User: The target is interleukin-17C-2 from Takifugu.

Target sequence: MTISLGSLLLFGERPLCAGGSQCVSEDEANQRLERFHKNRPTPTFTDHQTTCEKVRQLFEDVAPQLKGEHMRQRSVSPWRYRIDHNINRSPADIAMAECLCKGCILEQKETHDYNSVSVTTHIKVLYKNPCPDDPGKYLMKHEYFKVSVGCICVEPKRSS

Starting minibinder: DFLKELLFASFNNPQSLLNFPAIAEHYGVLYGNKSLLKFVEKIETSPKYQKFEKDYAKGKVSPKEVKELMKYFEEELKKQ

Backbone model:
């Protein structure tokens, strides 16, 4: 019900309204970021200082029930989570798995007969980027973002 | 598709099967997929998985047990 020749609305030519990239205000850009990720939980982590050696020592020095509570800490290819933070992206915080060991922990020792390898996937994210020719305005761009979701223990590839 | 490929890549690898629920959980969180998170909770708390984890901690997992867990995960994954 726009009577207006509300010029912009009916003149909302396809390039401006229907899918062309359009610079928007910072407030509109931030609202779009917020709407994009509203159903995604914010990750929380406390294992920034975990290392391969620390996890290996838990295998040796602690009763099984006192080993790490999370699978990533009990795995032979253990990983920690690190938060990738970008205020100009939705979600702003993405948990990224990081393999702790180069090899695998077998029989309570790190062996290099096997490799810890990241398992990756891609998710769709939304970026807020400055407009080059319109200071104070932003373009919103969807991109695929590569995320490591854990590690597995594999044999190294052999030549011949 | 991703989880199906991951599961089949875990063939003959007890360590990968052990990690499968944790990886599937992170994947479900990334997509906000509540149905997938319920699937993860079901398999992670299942008697088959818990027995597998205990047997793995003892250093002994039979090829039959690996095959049975693979089949169980595959069947549950096909449901959703």
């Amino acid at each position: 019900m726009t009577i207006s020749l509300g010029s912009l609305l009916l003149f909302g030519e396809r390039p401006l309204c229907a899918g062309g990239s359009q610079c928007v205000s910072e407030d509109e850009a931030n609202q779009r970021l917020e709407r994009f990720h509203k159903n995604r939980p914010t990750p929380t982590f406390t294992d920034h200082q975990t290392t391969c050696e620390k996890v290996r020592q838990l295998f040796e020095d602690v009763a099984p029930q006192l080993k790490g509570e999370h699978m990533r800490q009990r795995s032979v290819s253990p990983w920690r989570y690190r938060i990738d933070h970008n205020i100009n992206r939705s979600p702003a915080d993405i948990a990224m798995a990081e393999c702790l060991c180069k090899g695998c922990i077998l029989e309570q020792k790190e062996t290099h007969d096997y490799n810890s390898v990241s398992v990756t996937t891609h998710i769709k994210v939304l970026y807020k980027n400055p407009c080059p020719d319109d200071p104070g305005k932003y373009l919103m761009k969807h991109e695929y973002f590569k995320v490591s979701v854990g590690c597995i223990c594999v044999e190294p590839k052999r030549s011949s | 598709d991703f989880l199906k490929e991951l599961l089949f890549a875990s063939f003959n690898n007890p360590q990968s099967l052990l990690n499968f629920p944790a990886i599937a959980e992170h994947y479900g969180v990334l997509y906000g997929n509540k149905s997938l998170l319920k699937f993860v909770e079901k398999i992670e708390t299942s008697p088959k998985y818990q027995k597998f984890e205990k047997d793995y901690a003892k250093g002994k997992v039979s090829p039959k047990e690996v095959k049975e867990l693979m089949k169980y995960f595959e069947e549950e994954l096909k449901k959703q």

All structures here are modeled, so every effect on binding is a prediction rather than a measurement.

What happens if the binder's Tyr31 changes to Gln?

Reply: This is a predicted gain, and the variant becomes the parent sequence. Tyr31, in helix 2, rests against target Ile123 and hydrogen-bonds to the backbone of His122, whereas Gln only grazes Ile123. The reduced contact doesn't explain the gain, but it suggests that the ring is dispensable.

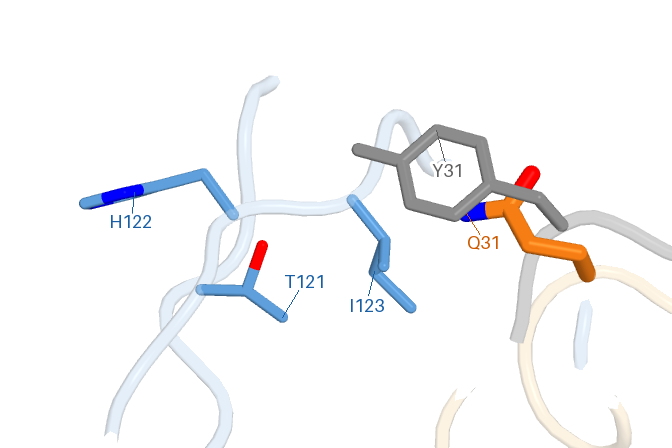
Tyr31 to Gln near target His122 and Ile123, with the old side chain gray, the new one orange and target residues blue. Only one of the repeated predictions is pictured each time, with dashes for its possible hydrogen bonds; the description keeps to bonds found in a majority of the models.

User: What about Ser16 to Leu with Leu30 to Ser?

Reply: The pair brings a large predicted loss and is dropped. In helix 2, Ser16 brushes target Ile152, while Leu30 lies against Ile123 and Val147. A small, polar serine would cover that hydrophobic patch poorly, but the variant has no reliable binding pose, and either edit could be responsible.

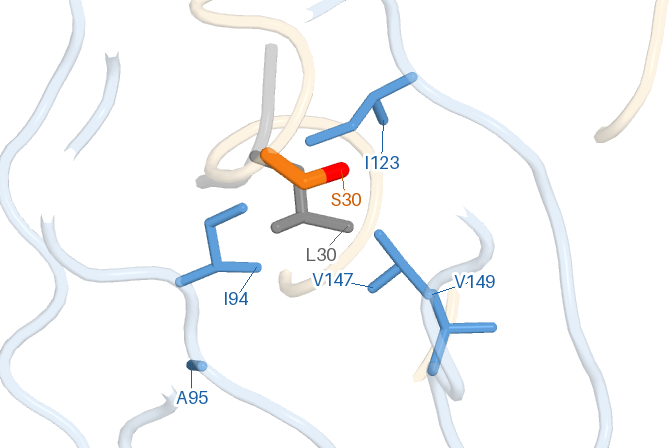
Leu30 to Ser beside target Ile123, Val147 and Val149.

User: And Asn19 to Gln, His26 to Gln and Gln31 to Tyr?

Reply: This is a much poorer predicted binder, so the parent sequence stays. No convincing pose emerges. Asn19 normally hydrogen-bonds to target Ser75, Ser77 and the Cys151 backbone. His26 fits against Tyr81, Ala95 and Val149, bonding to the backbones of the latter two. Glutamine's different reach may disrupt either network, and restoring Tyr31 reverses the earlier beneficial edit.

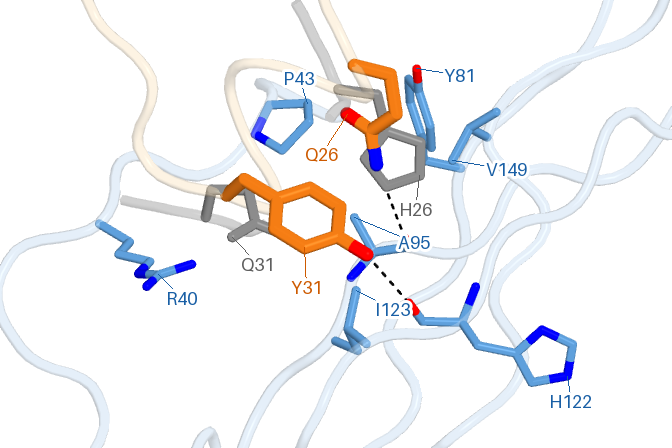
His26 to Gln and Gln31 to Tyr, with target Tyr81, Ala95, Ile123 and Val149.

User: Suppose His26 to Gln and Gln31 to Tyr come with Ile23 to Ala?

Reply: Again the predicted loss is large, and nothing carries forward. Ile23, in helix 2, covers target Trp79, Val119, Val149 and Gly150, a largely nonpolar surface that alanine is probably too short to fill. The pose is uncertain, however, and the other two edits could account for the loss.

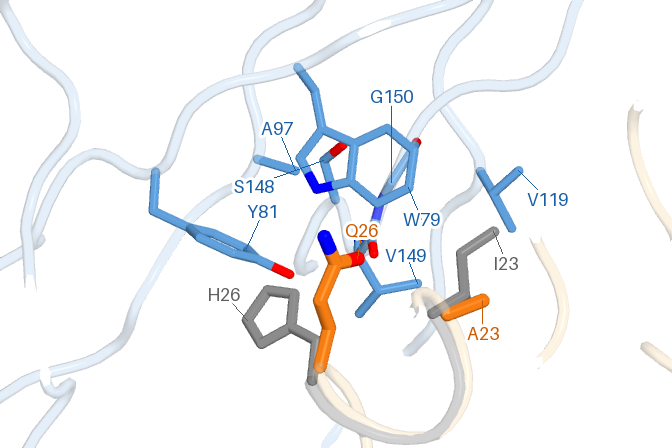
His26 to Gln and Ile23 to Ala, overlaid on the parent sequence's pose near target Trp79, Tyr81 and Val149.

User: How do Asn13 to Met, Ser16 to Thr and Leu30 to Val fare?

Reply: They make a poorer predicted binder and are set aside. Thr16 meets target Ile152 more fully, but Met13, in a loop, gives up asparagine's hydrogen bond to the Cys153 backbone. The shorter Val30 keeps Ile123 and loses Val147, while the binder's Ile23 slips off Val119 and Gly150. The thinner hydrophobic coverage may contribute.

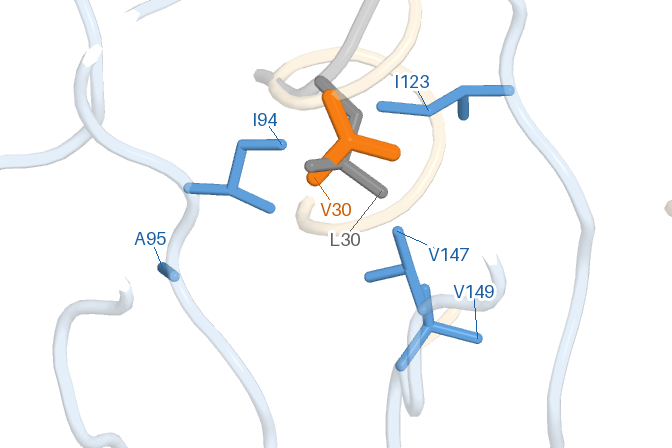
Leu30 to Val near target Ile123 and Val147.

User: What do Phe2 to Leu and Leu30 to Ile do?

Reply: They cause a large predicted loss, leaving the parent sequence in place. Leu2, in helix 1, retains target Val119 and Thr121 but loses Val149. Ile30 touches Ile123 and Val147 just as leucine does. Such modest differences don't explain a loss this large.

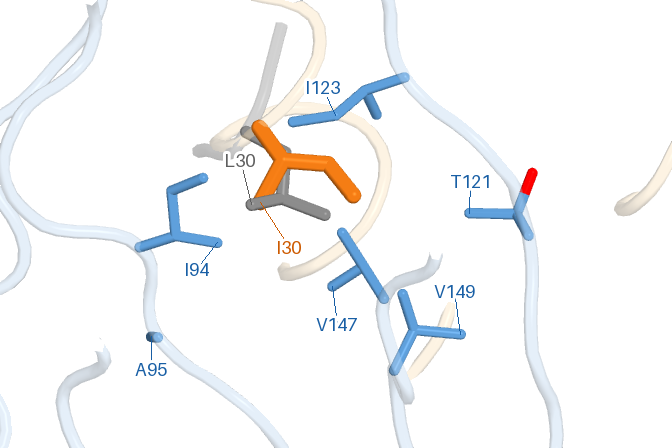
Leu30 to Ile beside target Ile123, Val147 and Val149.

User: What about Ser16 to Asn with Ile23 to Phe?

Reply: The result is a better predicted binder and the new parent sequence. Asn16 contacts target Ile152 and Cys153 and hydrogen-bonds to the Cys153 backbone, a bond the binder's Asn13 now gives up. An amide suits this exposed strand backbone. Phe23 keeps Val119, Val149 and Gly150 but loses Trp79, and the binder's Phe11 gains Ile152. Neither edit can take sole credit.

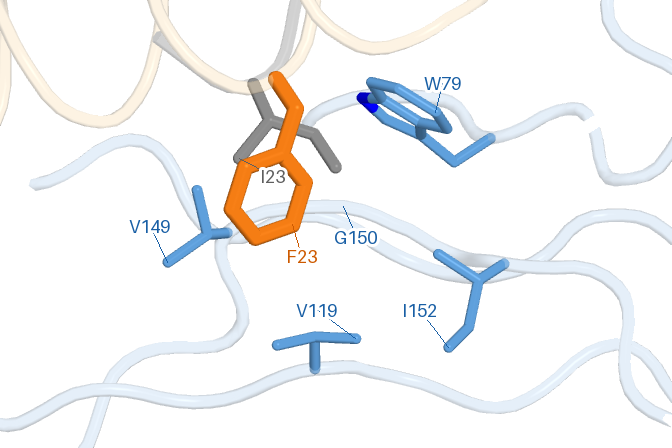
Ile23 to Phe among target Trp79, Val119, Val149 and Gly150.

User: And His26 to Met alone?

Reply: That single edit gives a large predicted loss and is discarded. Methionine still touches target Tyr81, Ala95 and Val149, but loses Met96 and both hydrogen bonds to the backbones of Ala95 and Val149. Filling the space is apparently insufficient. Histidine's ring nitrogens probably matter, and the losses with Gln26 hint that their placement does too.

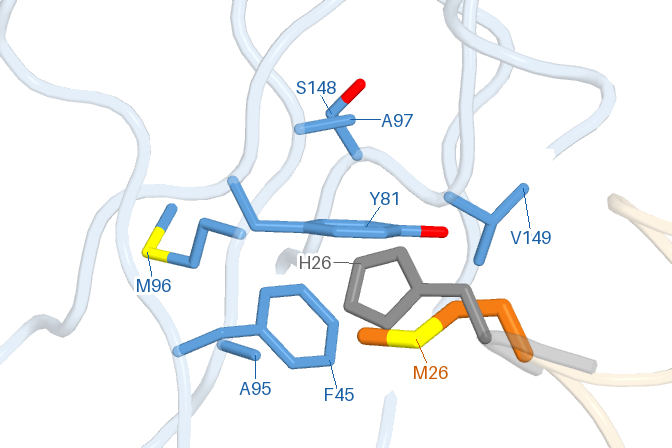
His26 to Met among target Tyr81, Ala95, Met96 and Val149.

User: How about Ala22 to Gly, His26 to Gln and Ala57 to Gln?

Reply: The variant is a far poorer predicted binder and is not kept. It lacks a dependable pose. Glycine removes the methyl group that meets target Met71 and Trp79, and may loosen helix 2. Ala57, in helix 4, has no consistent target contact. Losing His26 is a likely cause, though it isn't isolated here.

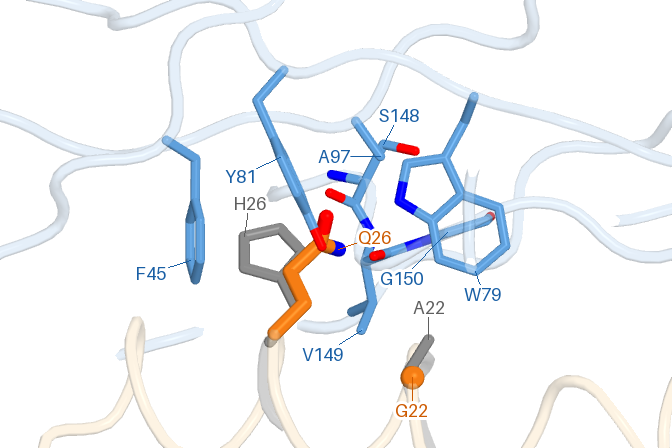
His26 to Gln and Ala22 to Gly, overlaid on the parent sequence's pose near target Trp79, Tyr81 and Val149.

User: What follows from Phe2 to Ile, Phe11 to Leu and Gly32 to Ala?

Reply: A large predicted loss follows, so the parent sequence stands. Phe2 touches target Thr121, the loop residue Phe11 touches Ile152, and Gly32, in another loop, skims Arg40 and Pro41. None of the replacements holds a stable contact. The binder shifts, and its Asn16 loses the bond to Cys153. The rings may help seat it, or the loop may need glycine's flexibility.

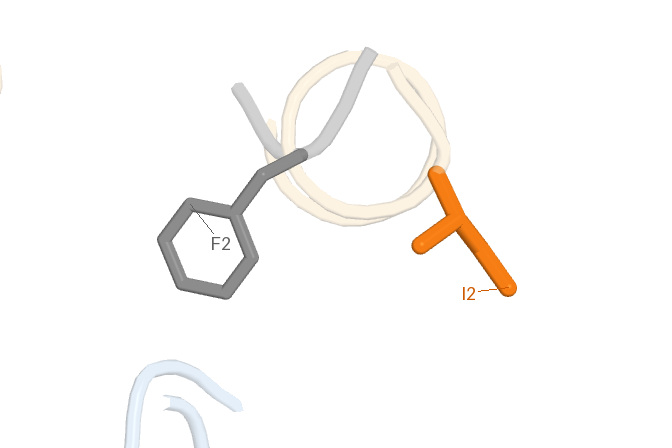
Phe2 to Ile, with the old binder overlaid on the new pose and no target residue close enough to draw.

User: And Asn13 to Arg, Asn19 to Ser and Ala57 to Gln?

Reply: Together they yield a predicted gain and form the new parent sequence. Asn13 has no lasting contact by now, whereas the long, positive Arg13 forms a salt bridge with target Glu155. Ser19 keeps the hydrogen bond to Ser75 and touches Trp79, while the binder's Phe23 adds Trp79, Cys151 and Ile152. Gln57 stays off the interface. The charge pair and the compact serine may both help.

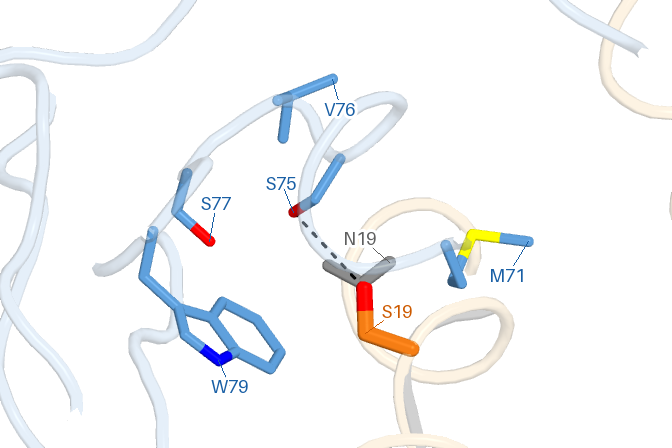
Asn19 to Ser near target Ser75 and Trp79.

User: What about Leu30 to Phe with Tyr49 to Met?

Reply: This makes a much poorer predicted binder and is rejected. Phe30 keeps target Ile123 and Val147 and adds Ile94, Ala95 and Val149. Met49, in helix 4, loses tyrosine's faint contact with Met71. The extra contacts don't explain the loss, although the ring might crowd a site better shaped for leucine.

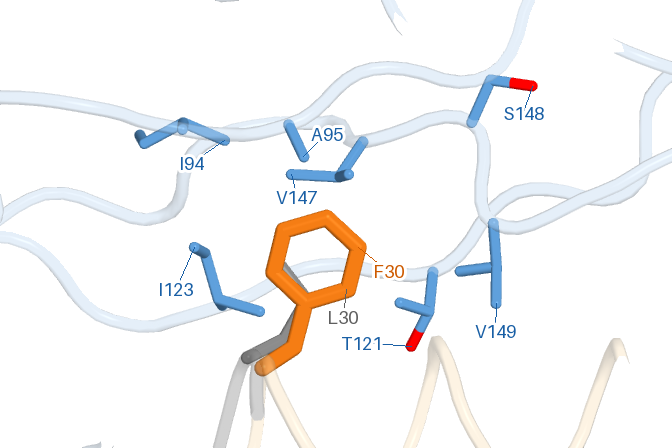
Leu30 to Phe among target Ile94, Ala95, Ile123, Val147 and Val149.

User: How do Phe23 to Ile, Tyr49 to Phe and Lys51 to Asp compare?

Reply: They amount to a predicted loss, and the parent sequence is retained. Ile23 keeps target Trp79, Val149 and Gly150 but loses Val119, Cys151 and Ile152. Phe49 sits more fully against Met71, which the binder's Ala22 no longer touches. Position 51 has no regular target contact either way, though aspartate could weaken helix 4. The cause is unresolved.

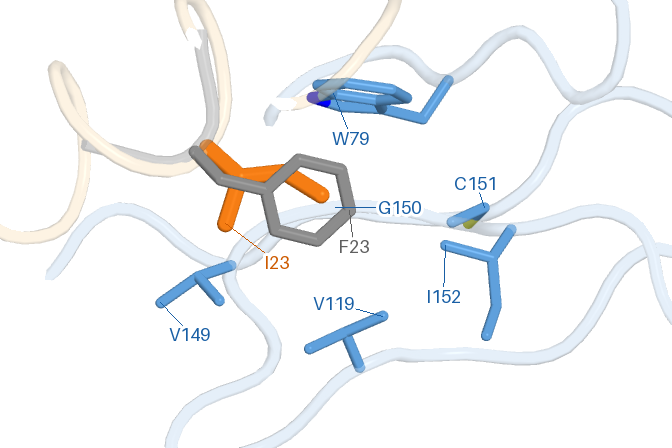
Phe23 to Ile near target Trp79, Val149, Cys151 and Ile152.

User: And Leu6 to Tyr, Ala22 to Leu and Gly32 to Glu?

Reply: The predicted loss is large, and these edits are dropped. Tyr6, in helix 1, trades target Val119 for Ile152, and Leu22 keeps Met71 but trades Trp79 for Arg72. Glu32 touches Arg40 and hydrogen-bonds to His37. The binder moves, and its Asn16 loses the Cys153 backbone bond. The added bulk may be displacing it.

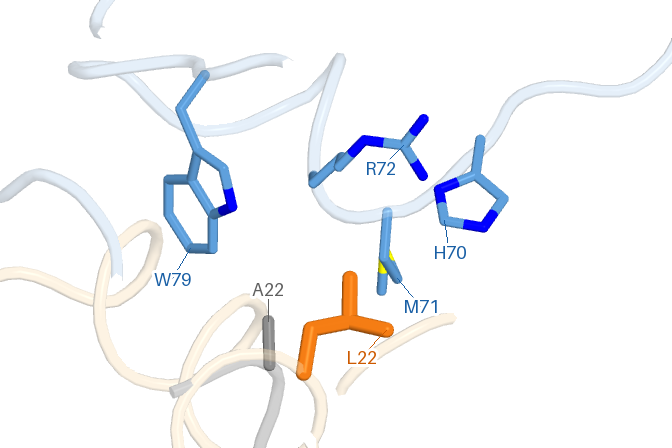
Ala22 to Leu near target Met71, Arg72 and Trp79.

User: What does Gln15 to Glu do?

Reply: Predicted binding is about unchanged, so the parent sequence stays. Both side chains lie against target Val76 from helix 2, suggesting that their similar shape matters more than charge. The binder's Ser19 loses its bond to Ser75, and a few other contacts rearrange, with no clear net effect.

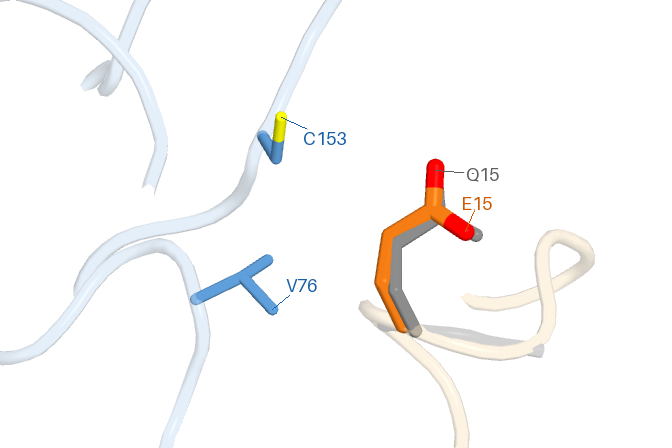
Gln15 to Glu beside target Val76 and Cys153.

User: And Phe23 to Ile by itself?

Reply: There is essentially no predicted gain or loss, and Phe23 is kept. Isoleucine covers target Trp79, Val119, Val149 and Gly150, losing Cys151 and Ile152, while the binder's Phe2 gains Val119 and Val149. Either hydrophobic residue seems adequate. This points toward Asn16 in the earlier gain, and toward the edits at 49 and 51 in the earlier loss.

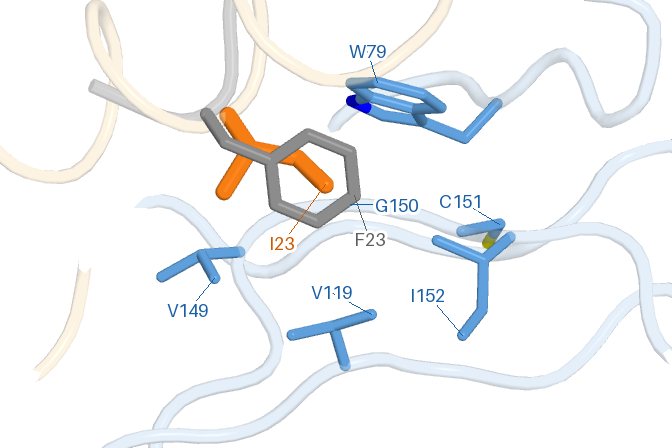
Phe23 to Ile among target Trp79, Val119, Val149 and Gly150.

User: Which design is best overall, and what does this target want?

Reply: The best carries Arg13, Asn16, Ser19, Phe23, Gln31 and Gln57. It is a far better predicted binder than the start, with a confidently modeled interface.

Final sequence: DFLKELLFASFNRPQNLLSFPAFAEHYGVLQGNKSLLKFVEKIETSPKYQKFEKDYQKGKVSPKEVKELMKYFEEELKKQ

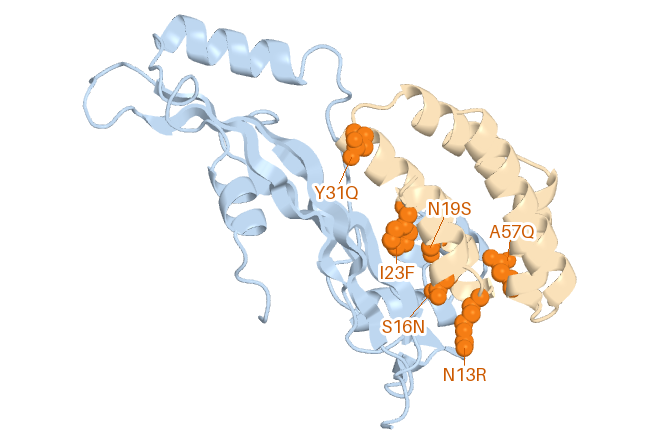
The final complex, with the target pale blue, the binder pale orange and side chains that differ from the start as orange spheres.

The predictions favor an interface carried by the binder's helix 2. His26, bonding to the backbones of target Ala95 and Val149, has the clearest support. Around it, they favor Phe or Ile at 23 over Val119 and Val149, leucine at 30 against Ile123 and Val147, and a small alanine at 22 beside Met71 and Trp79.

At the edges, the favored residues are Asn16 for the target's Cys153 backbone, Ser19 for Ser75 and Arg13 for Glu155, although each arrives with other edits. Gln is preferred to Tyr at 31, and position 15 accepts Gln or Glu.

Above all, the predictions argue against replacing His26. Variants that alter the binder's Phe2, Leu6, Phe11, Ala22, Leu30, Gly32 or Tyr49 also show predicted losses, but always in combination, so those warnings are less certain. Extra contacts alone do not make a better predicted binder.